Nanobody variants against the glyoxalase/bleomycin resistance protein MCEE

The target is glyoxalase/bleomycin resistance protein/dioxygenase (MCEE, epi).

Target sequence: MGAVDHVGIASESIESAMAFWEILGFVPLQTHVNDEQGVKIKMLESPGSPTRIELLEPLGPDTPVGRFISRRGAGIQQLAIRVENIEESIARLVESGVRMVDQRPANGTEGSRIAFVHPSSTGGVLVELVEHAD

Starting nanobody: EVQLVESGGGVVQPGGSLRLSCAASGFTFSDSDMSWVRQAPGKGPEWVSYILNNYYLIRYADSVKGRFTISRDNSKNTLYLQMNSLRPEDTALYYCAKPEGGFRDLNVDLSSQGTLVTVSS

Predicted structure:
Amino acid sequence: MGAVDHVGIASESIESAMAFWEILGFVPLQTHVNDEQGVKIKMLESPGSPTRIELLEPLGPDTPVGRFISRRGAGIQQLAIRVENIEESIARLVESGVRMVDQRPANGTEGSRIAFVHPSSTGGVLVELVEHAD
Amino acid sequence: EVQLVESGGGVVQPGGSLRLSCAASGFTFSDSDMSWVRQAPGKGPEWVSYILNNYYLIRYADSVKGRFTISRDNSKNTLYLQMNSLRPEDTALYYCAKPEGGFRDLNVDLSSQGTLVTVSS
């Protein structure tokens, strides 16, 4: 069954947002830029938490994360659920009437595969299914 | 009347840029996901890009990633496609659409007539 993999947090600046998480013992991983989504990403992890924190900084105001901040302010933008078999998870959700953004897996980071659930089916939350390579 | 009207097509040299616009009327644009689709001469339709109604997610076909940018302005009921680094294989009739299903679904509730983009030297 699914587990929370990471929480995506929209922030105007990763640099300014990181201080709080570092105080709590989170350690930054490599910074990644996703030009398609127009976002800079920094994953944070902690030995005390199997769930990671994903800081999201928009590359411009007319990007998905930029628009999120404009409308809602900084805050939790997405929730990622780890699944063991992403094709089976998508099929199960579709059979149950859940609207998917991605009806087939897309490539994620480090060999992972991902699929977004449409927010109309989740009560407004952008939910990402993620299957890790290992 | 419910309409999607596109503009911005034309002839451009390889490496050039064009910006397509799609003006929506007669329906609640901000409640609809939107897509760009293209159809090259003698070929079937090809999905190009998708944007969620609330802006929070975008998708691109592999053939255009890094070169094309989709955006929308719900206050102006307008969808955009910025096309950079254009190649001859981008030559096609481009139209905007309100998809019925998932983002790659070519079945659509509504589509525009199309604007021709020709990339040639």
């Amino acid at each position: 069954m699914g587990a929370v993999d990471h929480v995506g947090i929209a922030s105007e600046s990763i640099e300014s947002a990181m201080a709080f998480w570092e105080i709590l013992g989170f350690v930054p991983l490599q910074t990644h830029v996703n030009d398609e989504q127009g976002v800079k990403i920094k994953m944070l992890e902690s030995p005390g938490s199997p769930t990671r924190i994903e800081l999201l900084e928009p590359l411009g105001p007319d990007t998905p994360v930029g628009r999120f901040i404009s409308r809602r302010g900084a805050g939790i933008q997405q929730l990622a659920i780890r699944v063991e078999n992403i094709e089976e998870s998508i099929a199960r959700l579709v059979e149950s009437g859940v609207r998917m953004v991605d009806q087939r897996p897309a490539n994620g980071t480090e060999g992972s595969r991902i699929a977004f659930v449409h927010p109309s089916s989740t009560g407004g939350v952008l939910v990402e299914l993620v299957e890790h390579a290992d | 009347e419910v309409q999607l009207v596109e503009s911005g097509g034309g002839v451009v040299q390889p490496g050039g840029s064009l910006r397509l616009s799609c003006a929506a009327s007669g329906f609640t644009f901000s409640d609809s996901d939107m897509s760009w689709v293209r159809q090259a001469p003698g070929k079937g339709p090809e999905w190009v890009s998708y944007i969620l109604n609330n802006y929070y997610l975008i998708r691109y076909a592999d053939s255009v990633k890094g070169r094309f940018t989709i955006s929308r302005d719900n206050s102006k009921n307008t969808l955009y496609l910025q096309m950079n680094s254009l190649r001859p294989e981008d030559t096609a009739l481009y139209y905007c659409a309100k998809p019925e299903g998932g983002f790659r679904d070519l079945n659509v509730d509504l589509s525009s007539q199309g604007t021709l983009v020709t990339v040639s030297s």

All structures and binding effects below come from computed predictions of the complex, not from measurements.

Tyr56 to Val on the binder (numbered sequentially, not by an antibody scheme): predicted binding is down against the starting design. Tyr56 rests against Phe68, on a target helix, and with valine the nanobody no longer settles into a reliable pose. A short, branched side chain probably cannot cover the surface that the ring does. The starting design remains the parent, meaning the best design so far, from which the next variant is made.

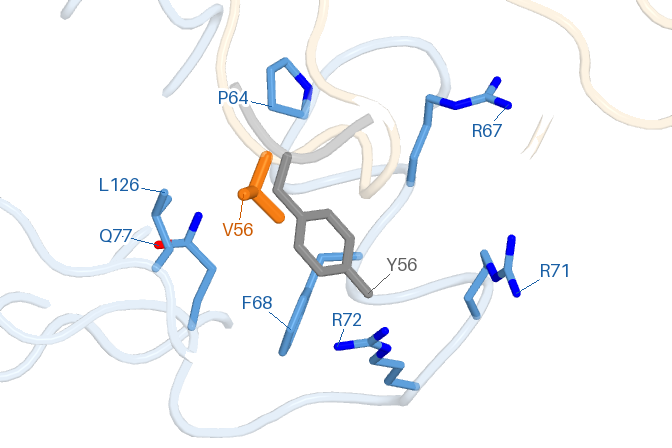
Tyr56 to Val near target Arg67, Phe68 and Arg71, with the old side chain gray, the new one orange and target residues blue. Dashes in these pictures mark polar contacts in a single prediction; the discussion ignores those that don't recur across predictions.

The effect of Tyr55 to Gly on predicted target engagement is a large improvement over the parent. Tyr55 lies against target Arg67 and Arg71 and hydrogen bonds to the latter. Glycine gives that up, but its backbone hydrogen bonds to Arg67, and the neighboring binder Tyr56 now reaches Arg67 too. Binder Arg59 loses its contact with target Phe116. My reading is that glycine's small size and flexibility let the loop sit better against the helix. This variant becomes the parent.

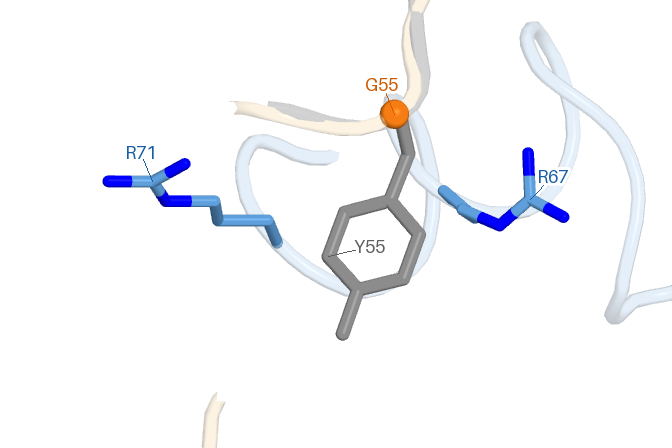
Tyr55 to Gly beside target Arg67 and Arg71.

With Gly55 to Phe and Tyr56 to Leu in place, modelled binding is much weaker than for the parent. No dependable pose emerges to replace the one in which Gly55 bonds to target Arg67 and Tyr56 touches Arg67 and Phe68. Restoring bulk at 55 and removing the ring at 56 could each hurt, and this variant cannot separate them.

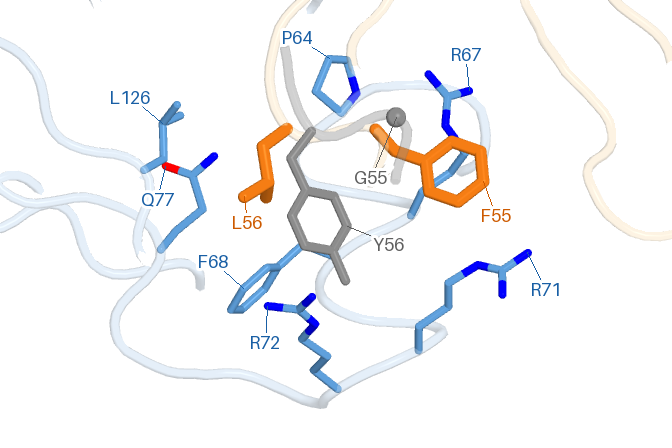
Gly55 to Phe and Tyr56 to Leu, with target Arg67, Phe68 and Arg71.

Honestly, the variant with Leu57 to Val and Phe103 to Arg looks like a step backward in the predictions. Leu57 touches target Val101 and Phe116, while valine keeps Phe116 and trades Val101 for Leu126. Arg103 retains the phenylalanine's contacts with target Val101 and Asp102, adding a salt bridge to Asp102 and a backbone hydrogen bond to Gln103. Elsewhere, binder Arg59 regains Phe116 and binder Tyr60 loses a backbone hydrogen bond to target Glu36. Either replacement could be responsible, but extra polar contacts evidently do not guarantee a gain.

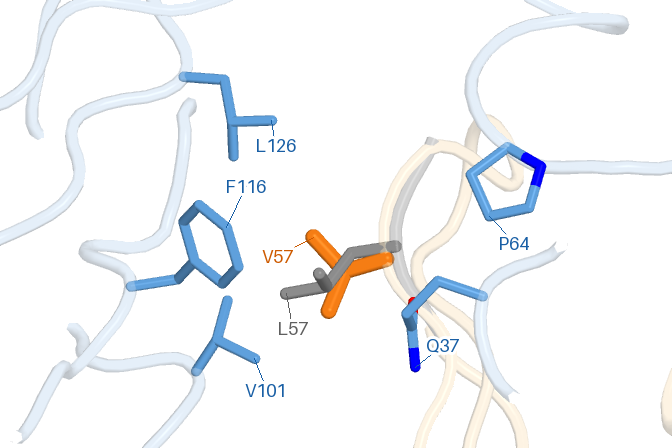
Leu57 to Val among target Val101, Phe116 and Leu126.

The Asp33 to Glu variant of the binder loses a great deal of predicted affinity. Both acids form a salt bridge with target Arg99 and a hydrogen bond to His118, and glutamate also leans on His118, so the contacts do not explain the drop. Possibly the extra methylene makes the same interactions achievable only with strain.

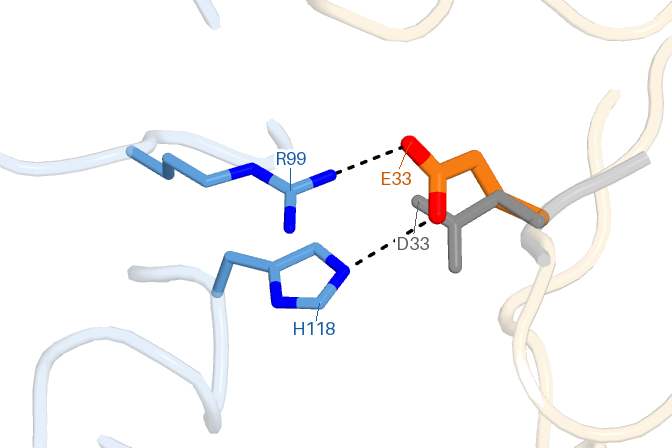
Asp33 to Glu with target Arg99 and His118.

Note that Gly55 to Gln is expected to weaken the complex with the target. Glutamine touches and hydrogen bonds to target Arg67, in place of glycine's backbone bond, but binder Tyr56 loses its own contact with that arginine. A side chain here seems to interfere with the loop's fit even when it finds a partner.

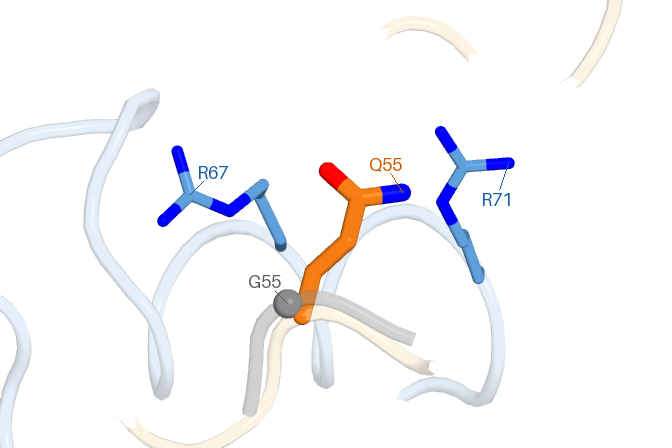
Gly55 to Gln beside target Arg67 and Arg71.

Leu57 to Trp on the binder: computed binding is far down against the parent. Leucine fits against target Val101 and Phe116, whereas the tryptophan variant cannot be placed with confidence. Both residues are hydrophobic, so the likely problem is that the indole is too big for this spot.

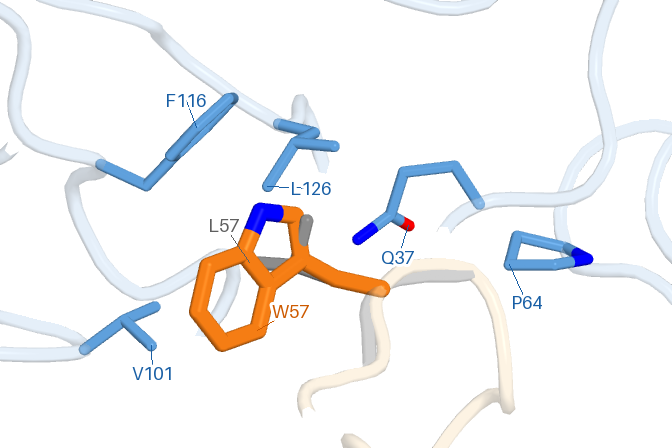
Leu57 to Trp among target Val101, Phe116 and Leu126.

The effect of Tyr56 to Thr together with Phe103 to Lys on modelled target engagement is a large reduction. In the parent, Tyr56 covers target Arg67 and Phe68, and Phe103 covers target Val101 and Asp102. With both rings gone, the binding orientation is uncertain. Threonine is shaped much like the valine already tried at 56, which makes it a suspect, though the lysine may contribute.

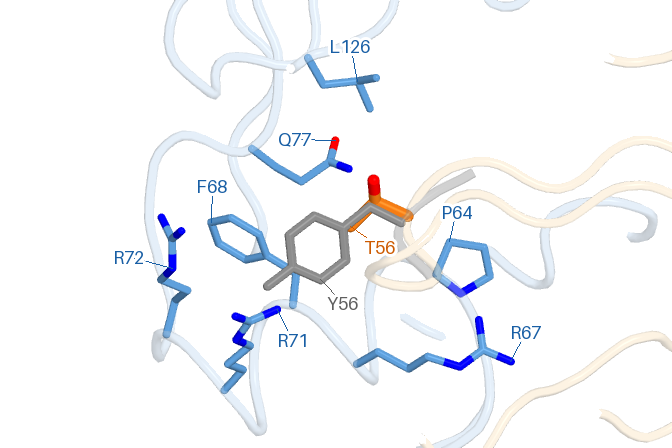
Tyr56 to Thr, laid onto the parent's pose, near target Arg67 and Phe68.

With Tyr56 to Met and Gly101 to Val in place, predicted binding is weaker than for the parent. Methionine keeps target Phe68 and reaches Leu126 but lets go of Arg67. The binder's new Val101 presses against target Gln103, which the glycine only grazes. A flexible hydrophobic chain may be a partial substitute for the ring at 56, although the cost cannot be assigned to either replacement alone.

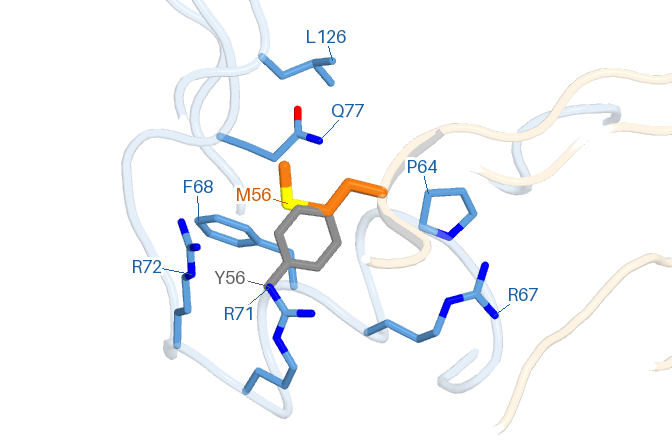
Tyr56 to Met with target Arg67, Phe68 and Leu126.

Honestly, Ile51 to Tyr combined with Leu57 to Phe looks like a setback in the model. Tyr51 contacts and hydrogen bonds to target Arg67, which isoleucine hardly reaches, and Phe57 keeps leucine's partners, target Val101 and Phe116. The binder also gains contacts from Tyr56 to target Arg71, from the Phe103 backbone to that of target Val101, and from Arg104 to target Asp102, while its Ile58 loses target Gln37. These contacts do not account for the result, though two larger residues might crowd the site.

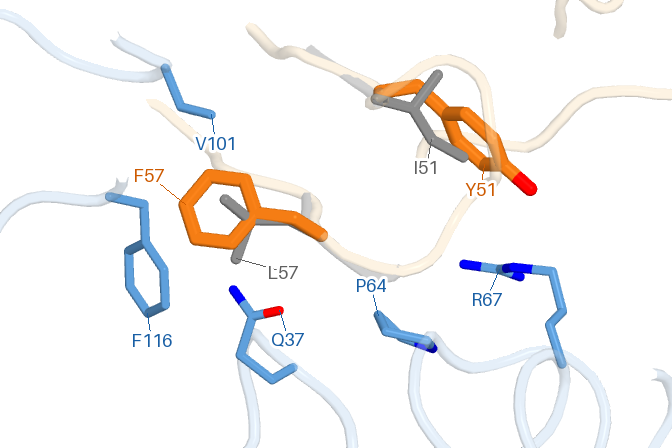
Ile51 to Tyr and Leu57 to Phe, with target Arg67, Val101 and Phe116.

The Phe103 to Ala variant gains predicted affinity. The ring's packing against target Val101 and Asp102 gives way to a hydrogen bond between the backbones of Ala103 and target Val101. Binder Arg104 also picks up a hydrogen bond to the backbone of the target's own Arg104. Trimming the side chain plausibly lets the two main chains approach more comfortably. Ala103 joins Gly55 in the new parent.

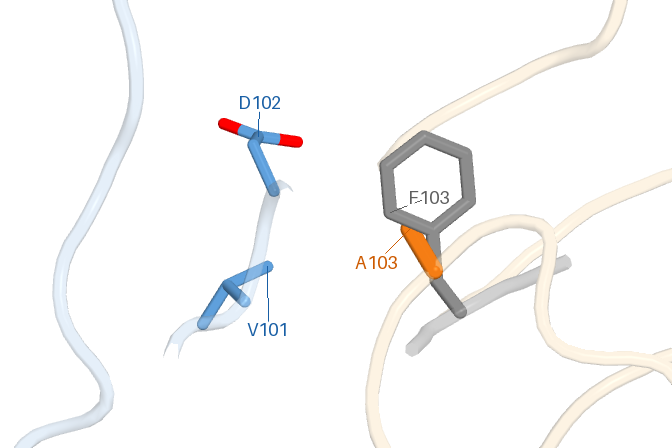
Phe103 to Ala next to target Val101 and Asp102.

Note that Ile58 to Val with Arg104 to Glu is expected to strengthen the complex. In the parent, binder Arg104 touches and hydrogen bonds to target Arg104, putting two positive charges close together. Glutamate makes that pairing a salt bridge. Val58 keeps isoleucine's contacts with target Gln37 and Pro64 and recovers a backbone hydrogen bond to Gln37 seen in the starting design. Binder Arg59 gains a salt bridge to target Glu36, while binder Lys65 stops resting against it. The charge reversal is the tempting explanation, but neither replacement is tested alone. Both are carried forward.

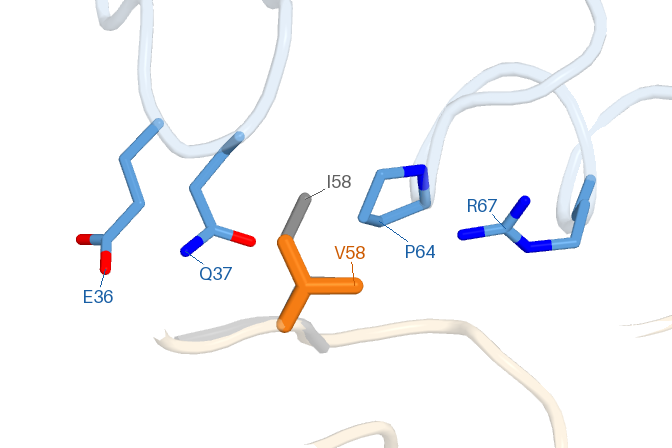
Ile58 to Val with target Glu36, Gln37 and Pro64.

Gly55 to Ile on the binder: predicted binding is sharply down against this new parent. The backbone hydrogen bond to target Arg67 disappears, and isoleucine finds no lasting partner. Binder Lys65 takes over target Glu36 from binder Arg59, which now touches target Phe116. Side chains branched at the beta carbon restrict the backbone, so isoleucine may prevent a loop shape that glycine adopts easily.

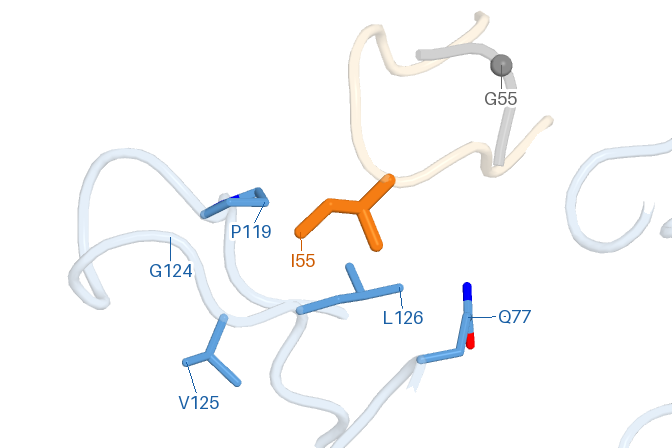
Gly55 to Ile, with the parent laid onto the new pose, near target Gln77, Pro119 and Leu126.

The effect of Gly55 to Val on computed target engagement is a large reduction relative to the parent. Valine also loses the bond to target Arg67 and makes no stable contact of its own. Binder Val58 stops packing against target Gln37, and new contacts from binder Arg59 to target Phe116 and binder Lys65 to target Glu36 do not compensate. Both beta-branched residues cost more than the longer glutamine, which suggests that backbone freedom matters here as well as size.

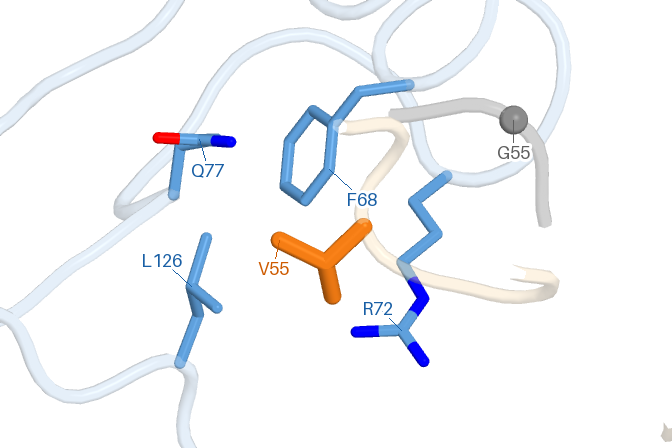
Gly55 to Val, with the parent laid onto the new pose, near target Phe68, Arg72, Gln77 and Leu126.

With Arg59 to Ser in place, binding is predicted to be weaker than for the parent. Arginine forms salt bridges with target Glu36 and Asp102, while serine only brushes Glu36. Binder Lys65 pairs with Glu36 instead and Leu57 reaches target Leu126, but binder Gly101 loses a backbone hydrogen bond to target Arg99. Spanning those acids appears to take a long, positively charged side chain.

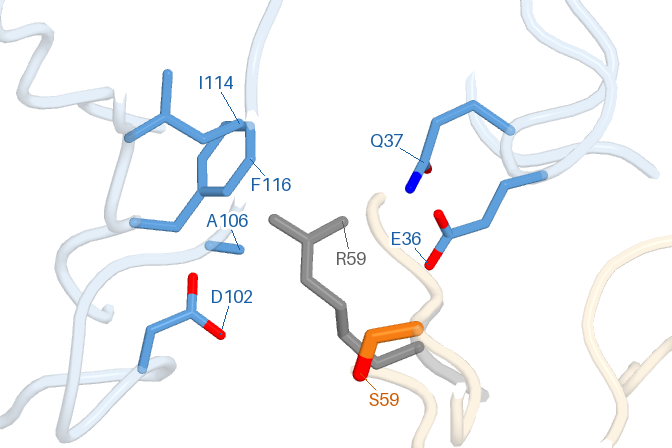
Arg59 to Ser with target Glu36, Asp102 and Phe116.

Honestly, the Tyr50 to Ser variant looks like a big step backward in predicted binding. Tyr50 sits against target Val101, and serine has no consistent contact with the target. Binder Leu52 also loses target His118, although binder Arg59 picks up Phe116. The ring probably both covers a hydrophobic residue and helps position nearby parts of the binder.

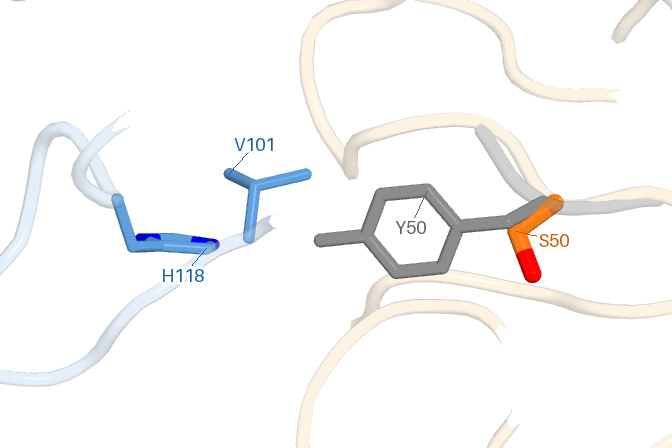
Tyr50 to Ser near target Val101 and His118.

The Val58 to Asn variant loses modelled affinity. Asparagine keeps the backbone hydrogen bond to target Gln37 and the contact with Pro64, but no longer packs against Gln37. Target Glu36 loses its salt bridge with binder Arg59 and its backbone hydrogen bond from Tyr60, pairing with Lys65 instead, while Arg59 touches target Phe116. A branched nonpolar residue seems to seat this stretch better than a polar amide.

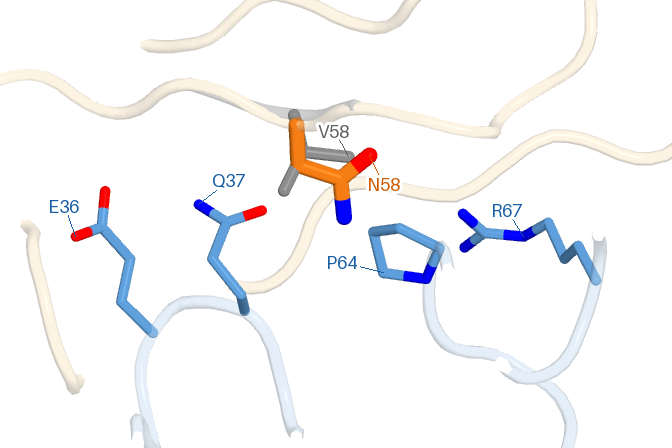
Val58 to Asn with target Glu36, Gln37 and Pro64.

Note that Pro99 to Asp on the binder is expected to weaken the complex. Proline is at the very edge of contact with target Arg99, and so is aspartate, which forms no salt bridge despite its complementary charge. The backbone hydrogen bond from binder Gly101 switches from target Arg99 to Gln103. Proline may be useful mainly for holding the loop's shape.

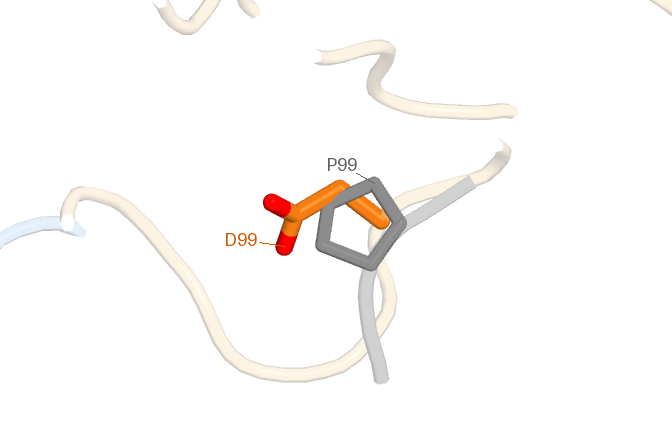
Pro99 to Asp, with no target residue close enough to be drawn.

The best design overall carries Tyr55 to Gly, Ile58 to Val, Phe103 to Ala and Arg104 to Glu. Its predicted binding is far better than the starting design's, and its interface is modelled with confidence.

Final nanobody: EVQLVESGGGVVQPGGSLRLSCAASGFTFSDSDMSWVRQAPGKGPEWVSYILNNGYLVRYADSVKGRFTISRDNSKNTLYLQMNSLRPEDTALYYCAKPEGGAEDLNVDLSSQGTLVTVSS

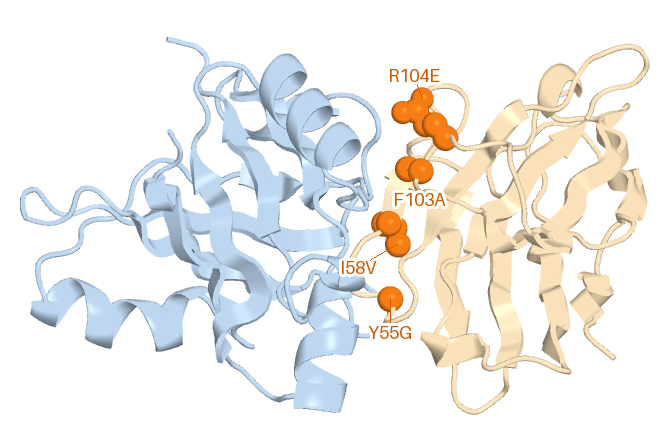
The whole final complex, with the target pale blue, the binder pale orange and the side chains that differ from the start as orange spheres.

Against this target, the predictions favor a hydrophobic center with closely matched side chains: binder Tyr50 on target Val101, Leu52 on His118 and Pro119, Tyr56 on Arg67 and Phe68, and Leu57 on Val101 and Phe116, with a branched nonpolar residue at 58 against Gln37 and Pro64. Where the binder's backbone makes the hydrogen bond, they favor small residues, namely glycine at 55 for target Arg67 and alanine at 103 for target Val101. Around these they favor complementary charges of suitable length: binder Asp33 for target Arg99, Arg59 for target Glu36 and Asp102, and probably Glu104 for target Arg104.

The predictions disfavor every side chain tried at binder position 55, notably the beta-branched ones, as well as small residues at 50, 56 or 59, tryptophan at 57, asparagine at 58, the longer acid at 33 and aspartate in place of Pro99. Several variants add contacts and still fare worse, so fit appears to be a better guide here than the number of interactions.